# Designing a Nanobody against KIH09_14650

## The site and the starting design

One arginine gives this target site its character: a charged side chain lying beside greasy residues, so a binder must satisfy both kinds of chemistry at once. The target is the UPF0248 protein KIH09_14650, from the archaeon *Candidatus* Jordarchaeia. The binder is a nanobody, which meets its target through three loops, CDR1, CDR2 and CDR3.

Target sequence: MKNKCDRCGSTLDVQEVVEKGRSAFLCDSCRMGKRITIRDLLNEVKWDKRHNPESYSIIFIHRTDEGDTKEIPYSSITEIGSGYFTYSYMGDEATIPFHRVLLIINRKTGDILIDRRVRKKSKKEH

Starting binder sequence: QVQLVESGGGLVQAEGSLRLSCLVSGDNVLLLSMGWYRQAPGKQREFVARINILDRIKYADSVRGRFTISKDNSKKTLYLQMGSLQPEDTAVYYCRLDQLRAYWGQGTQVTVSS

In silico complex, binder last:
Amino acid sequence: MKNKCDRCGSTLDVQEVVEKGRSAFLCDSCRMGKRITIRDLLNEVKWDKRHNPESYSIIFIHRTDEGDTKEIPYSSITEIGSGYFTYSYMGDEATIPFHRVLLIINRKTGDILIDRRVRKKSKKEH
Amino acid sequence: QVQLVESGGGLVQAEGSLRLSCLVSGDNVLLLSMGWYRQAPGKQREFVARINILDRIKYADSVRGRFTISKDNSKKTLYLQMGSLQPEDTAVYYCRLDQLRAYWGQGTQVTVSS
């Protein structure tokens, strides 16, 4: 239903733009050429008044051999480091490198801040 | 509030086929990690198949090659195509959605007669 950014998968502030005669959907950050990092998004959820941290979840690869994923609430994060975060949730504690993060989503509104399943280091044609 | 409703069960002769559906309802639900489980009378619930957020699929050994799991994100529906059914496949089949917690449907009965 919501348009997704073709570069980062965000559903926030996505607008259609025309580039070399082709249309693309881009969020504000991607339209401005900003590099989107997981660390910046995690800090944005923490400090930007437009976000309610209690509504957000992080979904990441848990076991690469099985392709298993795990979801935790944002509020379970105990540390945001330079290339990782740590969490404590339901008796589980772990350190997760940012490259394992697949989605940051708002479970209350359905908004997506990033979706790395859609756009991993490559462009897609419409 | 997330709800899962299974359908498509019924009575079928051995070697027959059935297609189960699981409709997911609720606000802002994404079909990220879902699966099928089954429980025969007097037995524990057992894993049948799952599809994860990366669309990687896993099957129980007992159904591999006979069952196919799939999903349709636009219809918010998970499917299980069951072929070459045997009496041992008789069970209540449950849909499961994994998010912050597991959600289960009420189940749909599949009965395979010999």

Residues are numbered sequentially along each chain shown. The arginine is target R117. Around it lay target strand residues such as I61, T69, L102 and L103, with the polar loop residues E66, G67, R107 and K108 at the edges.

In the starting design, binder I53 and L54 (CDR2) covered target L102 and R117, while L32 (CDR1) touched target L103. L100 (CDR3) sat against target E71, I72 and P73. Polar contacts framed this greasy center: binder R50 with target D68, K58 with E66, N52 with the backbone of G67, and N28 with the backbone of K108.

Structures and outcomes here are computed, not measured: a prediction model's judgment of each interface, rather than a laboratory assay, decided every ranking. Each step below started from the best design so far, and all substitutions are in the binder.

## Step 1: R50→K, I53→Y, L100→A

This set was predicted to impair binding by a large margin, so the starting design stayed in place. R50 had paired with target D68, I53 had covered target T69, L102, L103 and R117, and L100 had rested on target E71, I72 and P73. The model found no reliable placement for the new side chains. Alanine is much smaller than leucine, so lost greasy surface at position 100 may have contributed, but the three effects cannot be separated.

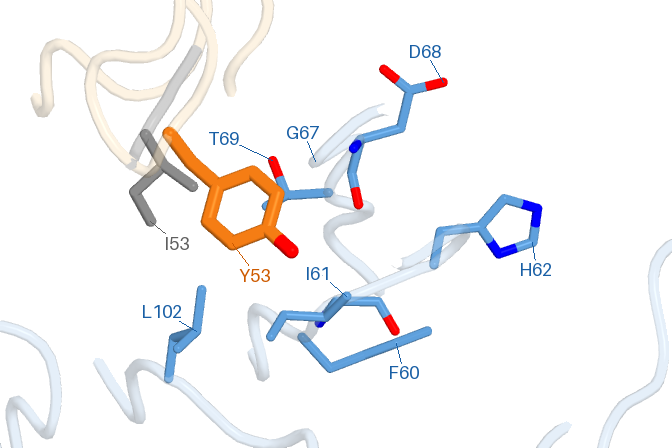
I53→Y with the old side chain in gray, the new one in orange and target residues including T69 and L102 in blue, the variant laid onto the earlier design's pose. Only one of the repeated predictions is pictured each time, with dashes for its possible hydrogen bonds; the description keeps to bonds found in a majority of the models.

## Step 2: L30→Q, L32→M, R56→I

The predicted effect was strongly negative, and none of the three was kept. L32 in CDR1 had touched target L103. Its neighbor L30 had only grazed target R107, and R56 in CDR2 had made light contact with target T64 through G67. The variant's own pose was too uncertain to read. The earlier contacts do not explain so large a drop, since two of these positions had contributed little.

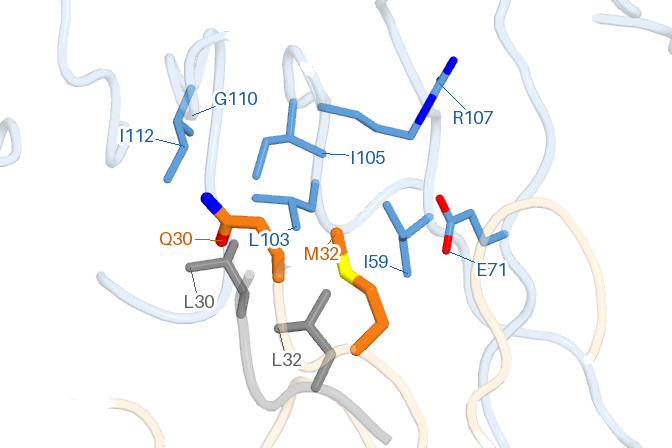
L32→M and L30→Q, with target residues including L103, I105 and R107.

## Step 3: S33→Q, I53→V, L100→V

This combination ranked better than the starting design and became the best design so far, carrying all three substitutions forward. S33 in CDR1 had made no steady contact; Q33 formed a hydrogen bond to target T69. V53 gave up target L102 and L103 but touched I59 while keeping T69 and R117. V100 kept target E71, I72 and P73 and added Y89. Glutamine's longer polar side chain may have helped by reaching T69, though no single substitution can take the credit.

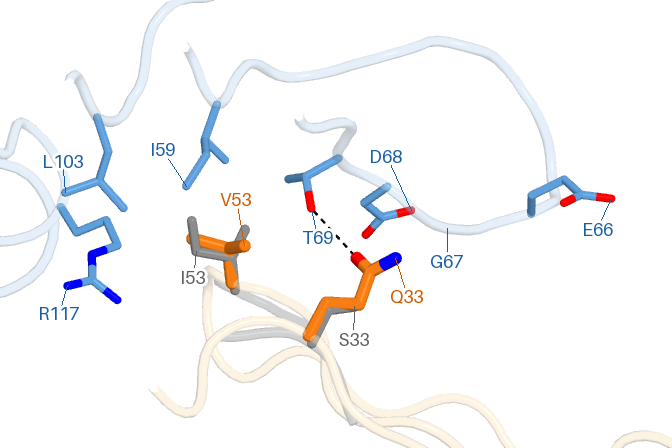
I53→V and S33→Q, with target residues including I59, T69 and R117.

## Step 4: Q33→W, V53→T, L54→R

The variant scored far below the best design so far, which was left unchanged. Q33 had been hydrogen-bonded to target T69, V53 had lain against target I59, T69 and R117, and L54 had covered target L102 and R117. No trustworthy pose emerged for the replacements. Arginine at position 54 would have put a positive charge near the positive target R117, a plausible source of repulsion, although the other two changes may have mattered as much.

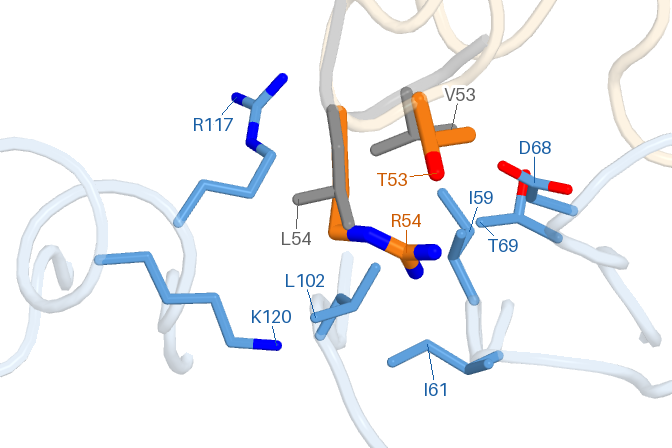
L54→R and V53→T, with target residues including T69, L102 and R117, the variant laid onto the earlier design's pose.

## Step 5: L31→A, R56→Y, V100→L

These substitutions were together predicted to improve binding, and all three were carried forward. Position 31 in CDR1 made no steady contact before or after. R56 had formed a salt bridge with target D68; Y56 instead lay against target E66 and G67. L100, a return to the starting residue, kept target E71, I72 and P73, lost Y89, and gained a hydrogen bond from its own backbone to E71.

Elsewhere, L30 reached target L103 and Q33 lost its bond to T69. Leucine's slightly larger greasy side chain may have suited position 100, but the gain belongs to the set.

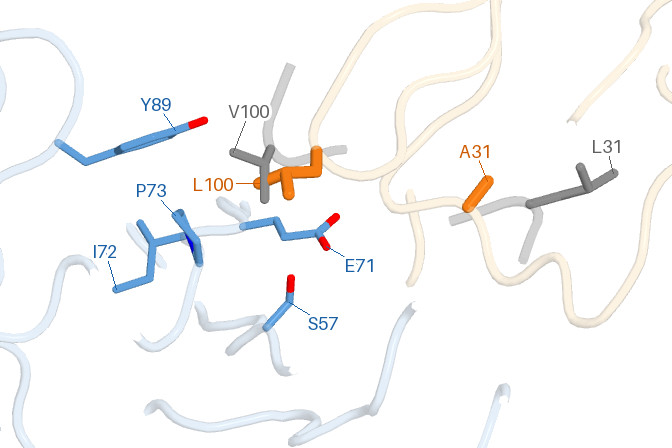
V100→L and L31→A, with target residues including E71, I72, P73 and Y89.

## Step 6: L54→F

This single substitution ranked far worse and was dropped. L54 in CDR2 had been surrounded by target I61, T69, L102 and R117. Phenylalanine is also greasy, yet the model could not place it with confidence. Greasiness alone was evidently not enough here; the larger, flat ring may simply not have fitted the space leucine had filled.

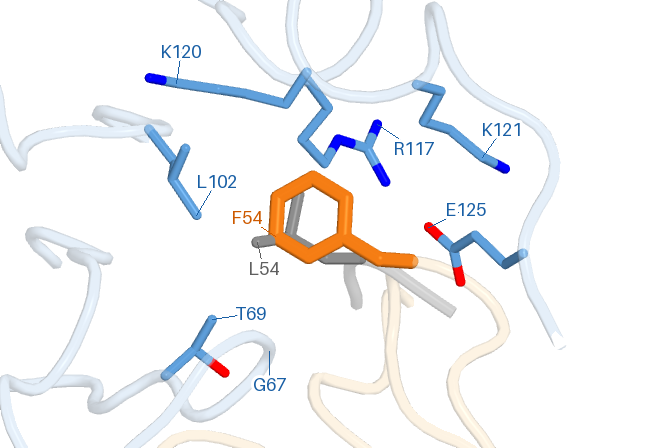
L54→F, with target residues including T69, L102 and R117.

## Step 7: L32→E, N52→S, Y59→N

The set was expected to hurt binding badly, and the best design so far remained as it was. L32 had nestled among target I59, T69, K70 and E71, while N52 in CDR2 had bonded to the backbone of target G67. Y59 had no steady target contact. The variant's placement was unreliable. Glutamate at position 32 would have brought a negative charge near target E71 and greasy I59, a likely poor match, but the other changes cannot be excluded.

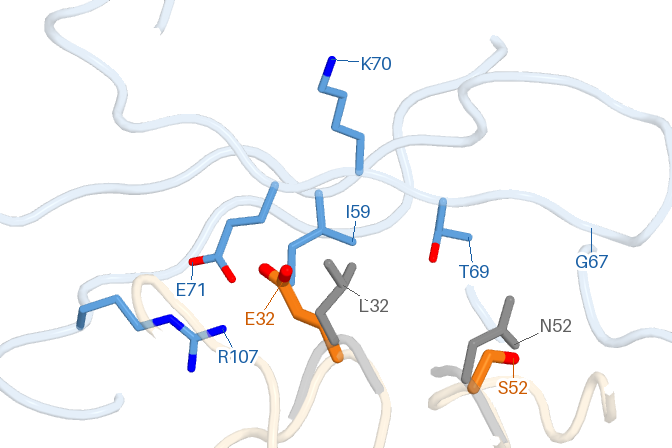
L32→E and N52→S, with target residues including I59, G67, T69 and E71, the variant laid onto the earlier design's pose.

## Step 8: L54→E, D55→S, Y56→I

The predicted effect on binding was negative and large, so these three neighboring CDR2 substitutions were not kept. L54 had filled the space beside target I61, T69, L102 and R117. D55 had formed a salt bridge with target K121, and Y56 had rested on E66 and G67. The new contacts could not be trusted. Serine carries no charge, so it could not have replaced D55's salt bridge, which may be part of the loss.

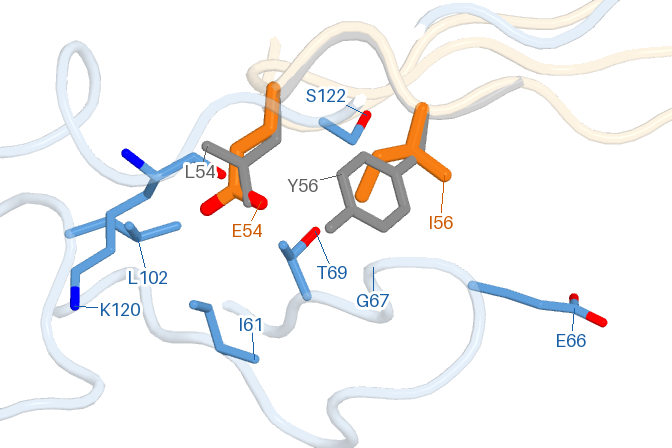
L54→E and Y56→I, with target residues including I61, E66, G67 and L102, the variant laid onto the earlier design's pose.

## Step 9: R50→S, N52→H, I57→F

Again the variant scored far lower, and the best design so far was retained. Of these CDR2 residues, only N52 had a steady target contact, its side chain bonding to the backbone of G67. R50 and I57 had none. The model gave no dependable view of the new interface. Histidine is bulkier than asparagine and may have disturbed that polar contact, but this remains a guess with three changes made together.

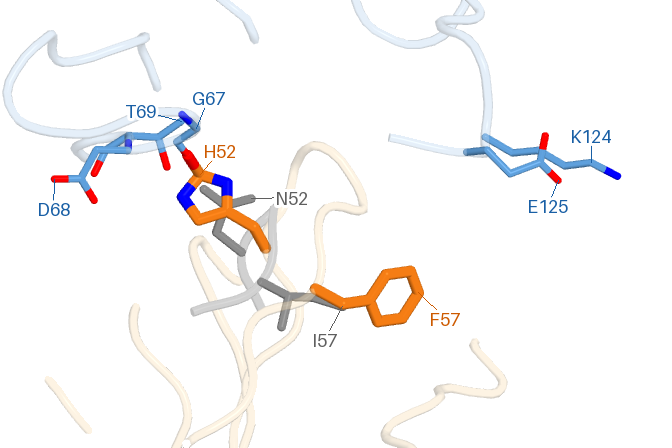
N52→H and I57→F, with target residues including G67, D68 and T69.

## Step 10: Y56→R, I57→T, Q99→Y

This combination was predicted to impair binding severely, and nothing was carried forward. Here a readable pose was available, and the binder had shifted. Y56 had lain against target E66 and G67; R56 bonded to the backbone of K120 instead. Q99 in CDR3 had contacted target R107 partly through a hydrogen bond, whereas Y99 touched E71 and R107. T57, like I57, had no steady contact.

N28 and Q33 gained hydrogen bonds, but L30 lost target L103 and L32 lost T69 and K70. Those lost greasy contacts may have outweighed the polar gains.

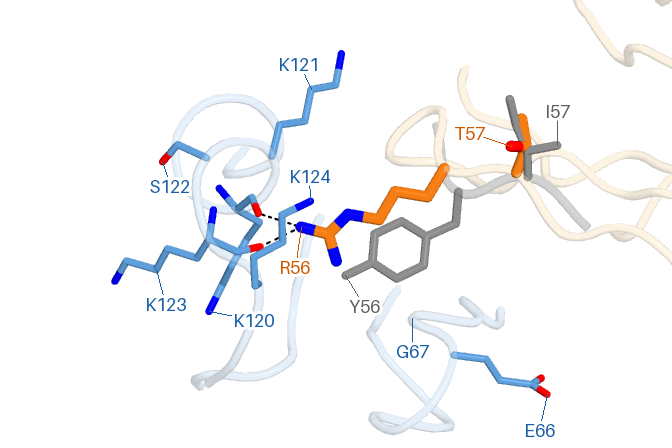
Y56→R and I57→T, with target residues including E66, G67 and K120.

## Step 11: L100→F

Alone, this substitution ranked far below the best design so far and was rejected. L100 had covered target E71, I72 and P73, with its backbone hydrogen-bonded to E71. No reliable position was found for phenylalanine. As the residue is still greasy, the likelier problem is size: an aromatic ring is bulkier than leucine's side chain and may have crowded this patch.

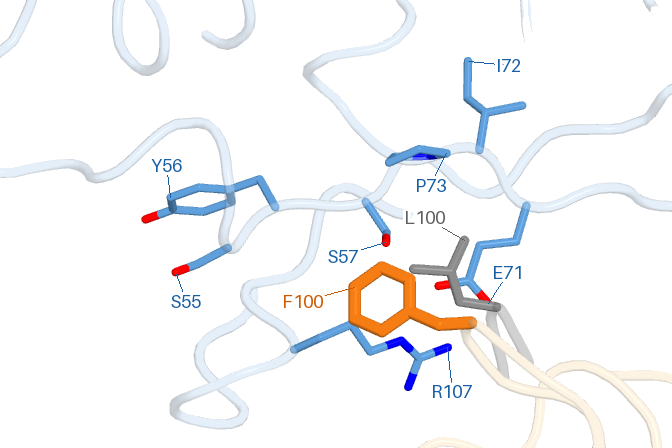
L100→F, with target residues including E71, I72 and P73, the variant laid onto the earlier design's pose.

## Step 12: L54→E, Q99→H, L100→W

The set was predicted to be far worse for binding, leaving the best design so far unchanged. The pose shifted, yet the new side chains made plenty of contacts. E54 kept target L102 and R117 and formed a salt bridge with K120, but lost I61 and T69. H99 bonded to target E71 while still touching R107. W100 kept E71, I72 and P73, and added Y89 and a hydrogen bond to S57.

Meanwhile, CDR1 lost L30's contact with target L103 and L32's contacts with T69 and K70. The contact changes do not clearly explain the size of the drop, and they show that more contacts need not mean a better ranking.

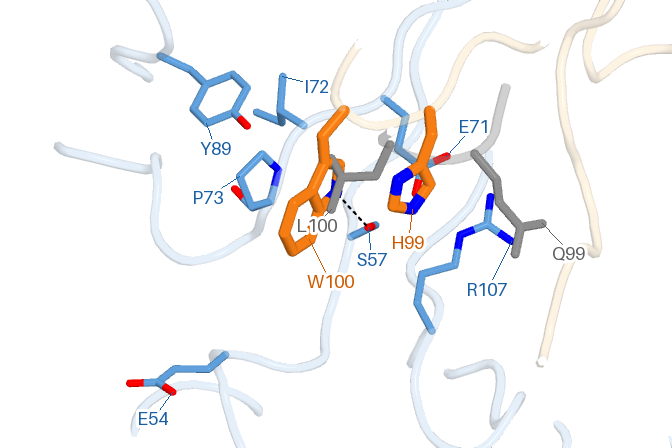
L100→W and Q99→H, with target residues including S57, E71, P73 and Y89.

## Step 13: Y56→I

On its own, this substitution was expected to hurt binding strongly, and Y56 stayed. The tyrosine had lain against target E66 and G67 at the edge of the site. Isoleucine's contacts could not be modelled reliably. It is greasy but has neither an aromatic ring nor a hydroxyl group, and may therefore have suited this polar edge less well.

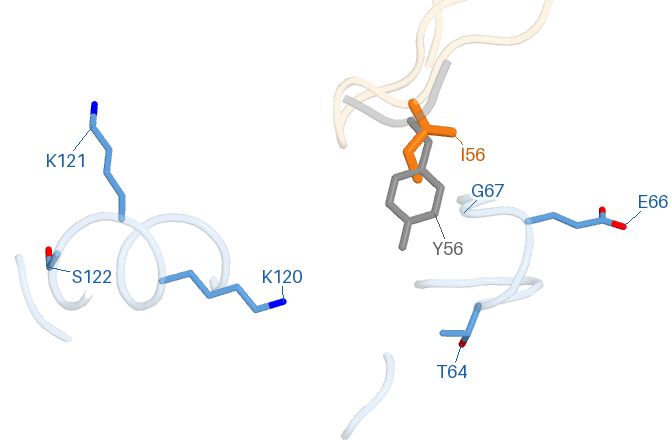
Y56→I, with target residues including E66, G67 and K120.

## Step 14: L30→I, I57→T, Y59→F

This variant ranked level with the best design so far, so the existing design was kept. L30 had touched target L103; I30 moved to I105 and I112 and kept the backbone hydrogen bond to R107. Positions 57 and 59 made no steady target contact before or after. N28 gained a hydrogen bond to the backbone of R107 but lost contact with T109. Leucine and isoleucine are similar in size and greasiness, which may explain why this exchange was tolerated.

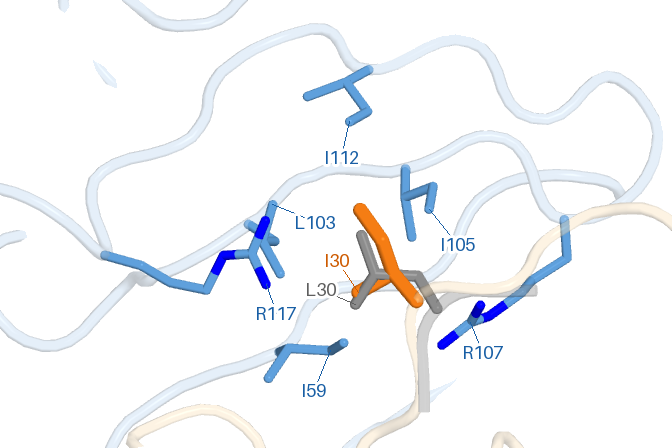
L30→I, with target residues including L103, I105, R107 and I112.

## Step 15: N28→Y, L32→M, L100→W

The predicted effect was heavily unfavorable, and all three substitutions were discarded. Y28 kept target G110, lost T109 and gained a hydrogen bond between its backbone and that of R107. W100 kept E71, I72 and P73 while adding Y89 and R107. M32, however, had no steady contact, where L32 had met target I59, T69, K70 and E71.

L30 also lost its contacts with L103 and R107, and K58 lost its salt bridge with E66. The weakened greasy contact in CDR1 is one possible reason, but the set does not isolate it.

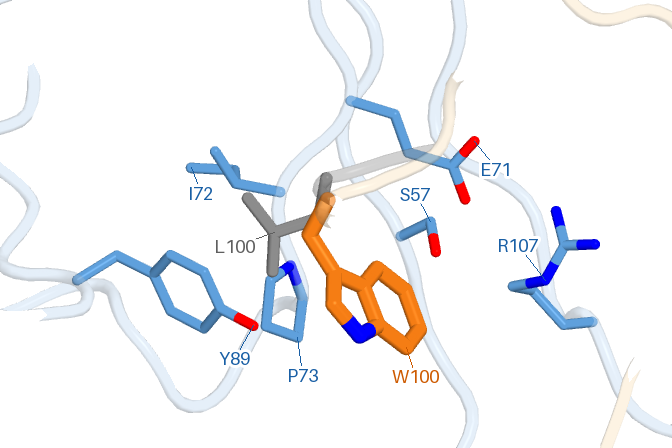
L100→W, with target residues including E71, I72, P73 and Y89, the old binder laid onto the new pose.

## Step 16: L54→D

This lone substitution scored far below the best design so far and was not adopted. It replaced the leucine lying among target I61, T69, L102 and R117, and the model could not settle the aspartate's position. Although a negative charge might attract R117, aspartate is small and polar. The cost of placing it beside greasy I61 and L102 probably dominated.

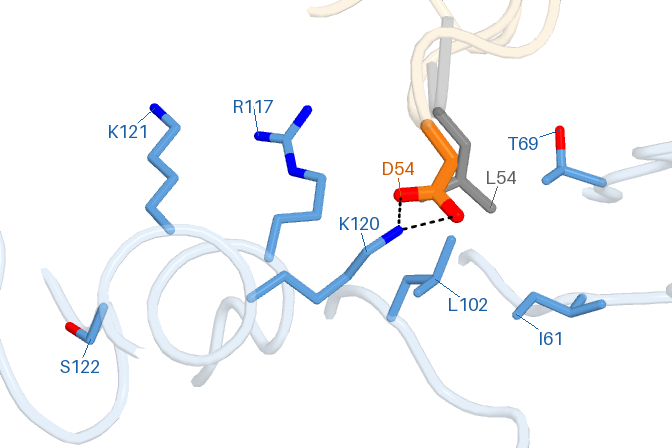
L54→D, with target residues including I61, L102, R117 and K120.

## Step 17: N28→D, L30→R, L100→W

Together these were predicted to damage binding greatly, and the best design so far carried on unaltered. N28 had touched target T109 and G110. L30 had contacted L103, with a backbone bond to R107, and L100 had covered E71, I72 and P73. The variant's interface was too uncertain to interpret. Arginine at position 30 would have placed like charges near each other, binder R30 and target R107, which may have contributed.

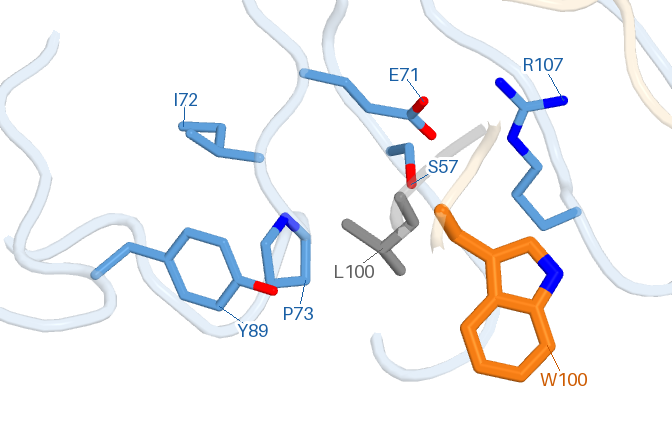
L100→W, with target residues including E71, I72, P73 and Y89, the variant laid onto the earlier design's pose.

## Step 18: Y59→G

This single substitution was predicted to improve binding, and G59 was carried forward. Neither tyrosine nor glycine made steady target contact, so the changes appeared in neighboring residues. R50 gained a hydrogen bond to the backbone of target G67, N52 gained one to the backbone of E66, and L54 touched E66.

There were losses too: K58's salt bridge with E66, L54's contact with T69 and N28's with T109. Removing a bulky side chain may have let the rest of CDR2 settle differently, though the contacts only hint at this.

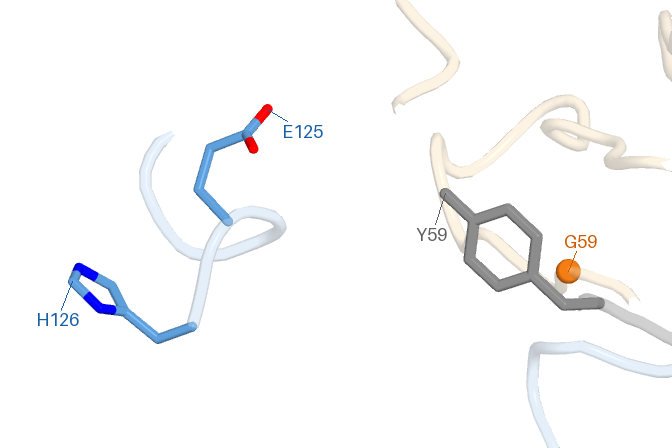
Y59→G, with target residues E125 and H126.

## Step 19: Y56→R, G59→Y, Q99→W

The variant ranked far worse than the best design so far, and G59 was retained along with Y56 and Q99. R56 exchanged target E66 and G67 for a hydrogen bond to the backbone of K120. Y59 again made no steady contact. W99 kept R107 and bonded to E71, while R50 formed a salt bridge with D68 and Q33 bonded to T69.

The pose shifted, however, and L30 lost target L103 while L32 lost T69 and K70. As these greasy contacts disappeared, the added polar ones may not have compensated.

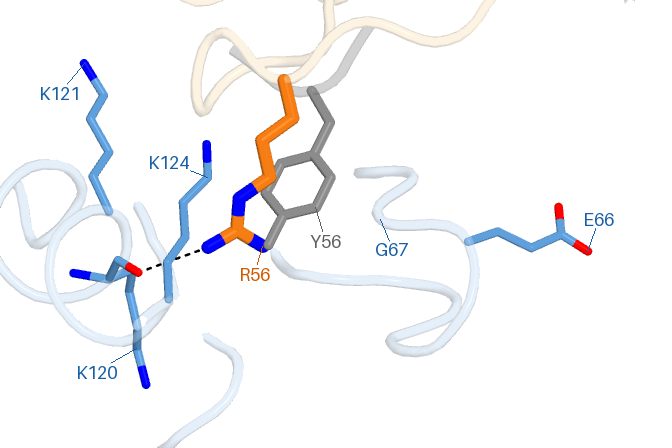
Y56→R, with target residues including E66, G67 and K120.

## The final design

The best design overall was the one reached in step 18. It differed from the start by L31→A, S33→Q, I53→V, R56→Y and Y59→G, and was predicted to bind far better, with a confidently modelled interface. Whether it binds in reality is unknown.

Final binder sequence: QVQLVESGGGLVQAEGSLRLSCLVSGDNVLALQMGWYRQAPGKQREFVARINVLDYIKGADSVRGRFTISKDNSKKTLYLQMGSLQPEDTAVYYCRLDQLRAYWGQGTQVTVSS

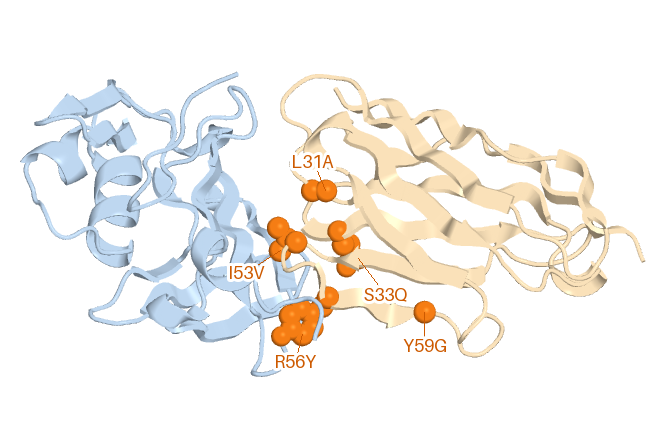
The whole final complex, with the target in pale blue, the binder in pale orange and the side chains that differ from the start as orange spheres.

## What this target wants from a binder

The predictions favor a compact greasy side chain at position 54, beside target I61, L102 and R117. Leucine served there; phenylalanine and aspartate each failed alone, and sets containing glutamate or arginine also ranked far worse. Position 100, facing target E71, I72 and P73, likewise favored leucine. Valine appeared in an improved set, phenylalanine failed alone, and every set with tryptophan or alanine fell.

At position 56, tyrosine was favored beside target E66 and G67. Isoleucine failed alone, while the evidence against returning to arginine came only from mixed sets. Position 59 favored glycine over tyrosine despite having no steady target contact, a reminder that a residue can matter through its neighbors.

Other lessons are more tentative. In CDR1, leucine at positions 30 and 32 kept greasy contact with the target strands. Isoleucine at 30 was tolerated, but sets with polar or charged residues at 30, or with methionine or glutamate at 32, did poorly. Valine at 53 was part of an improved set. N28, R50, N52 and Q99 supplied the polar rim around target E66, G67 and R107 to G110, and no set replacing any of them ranked better.

The predictions therefore favor keeping medium-sized greasy side chains at the center and polar ones at the rim. They advise against charge at position 54, large aromatic rings at 54 or 100, and judging a variant by how many new contacts it gains.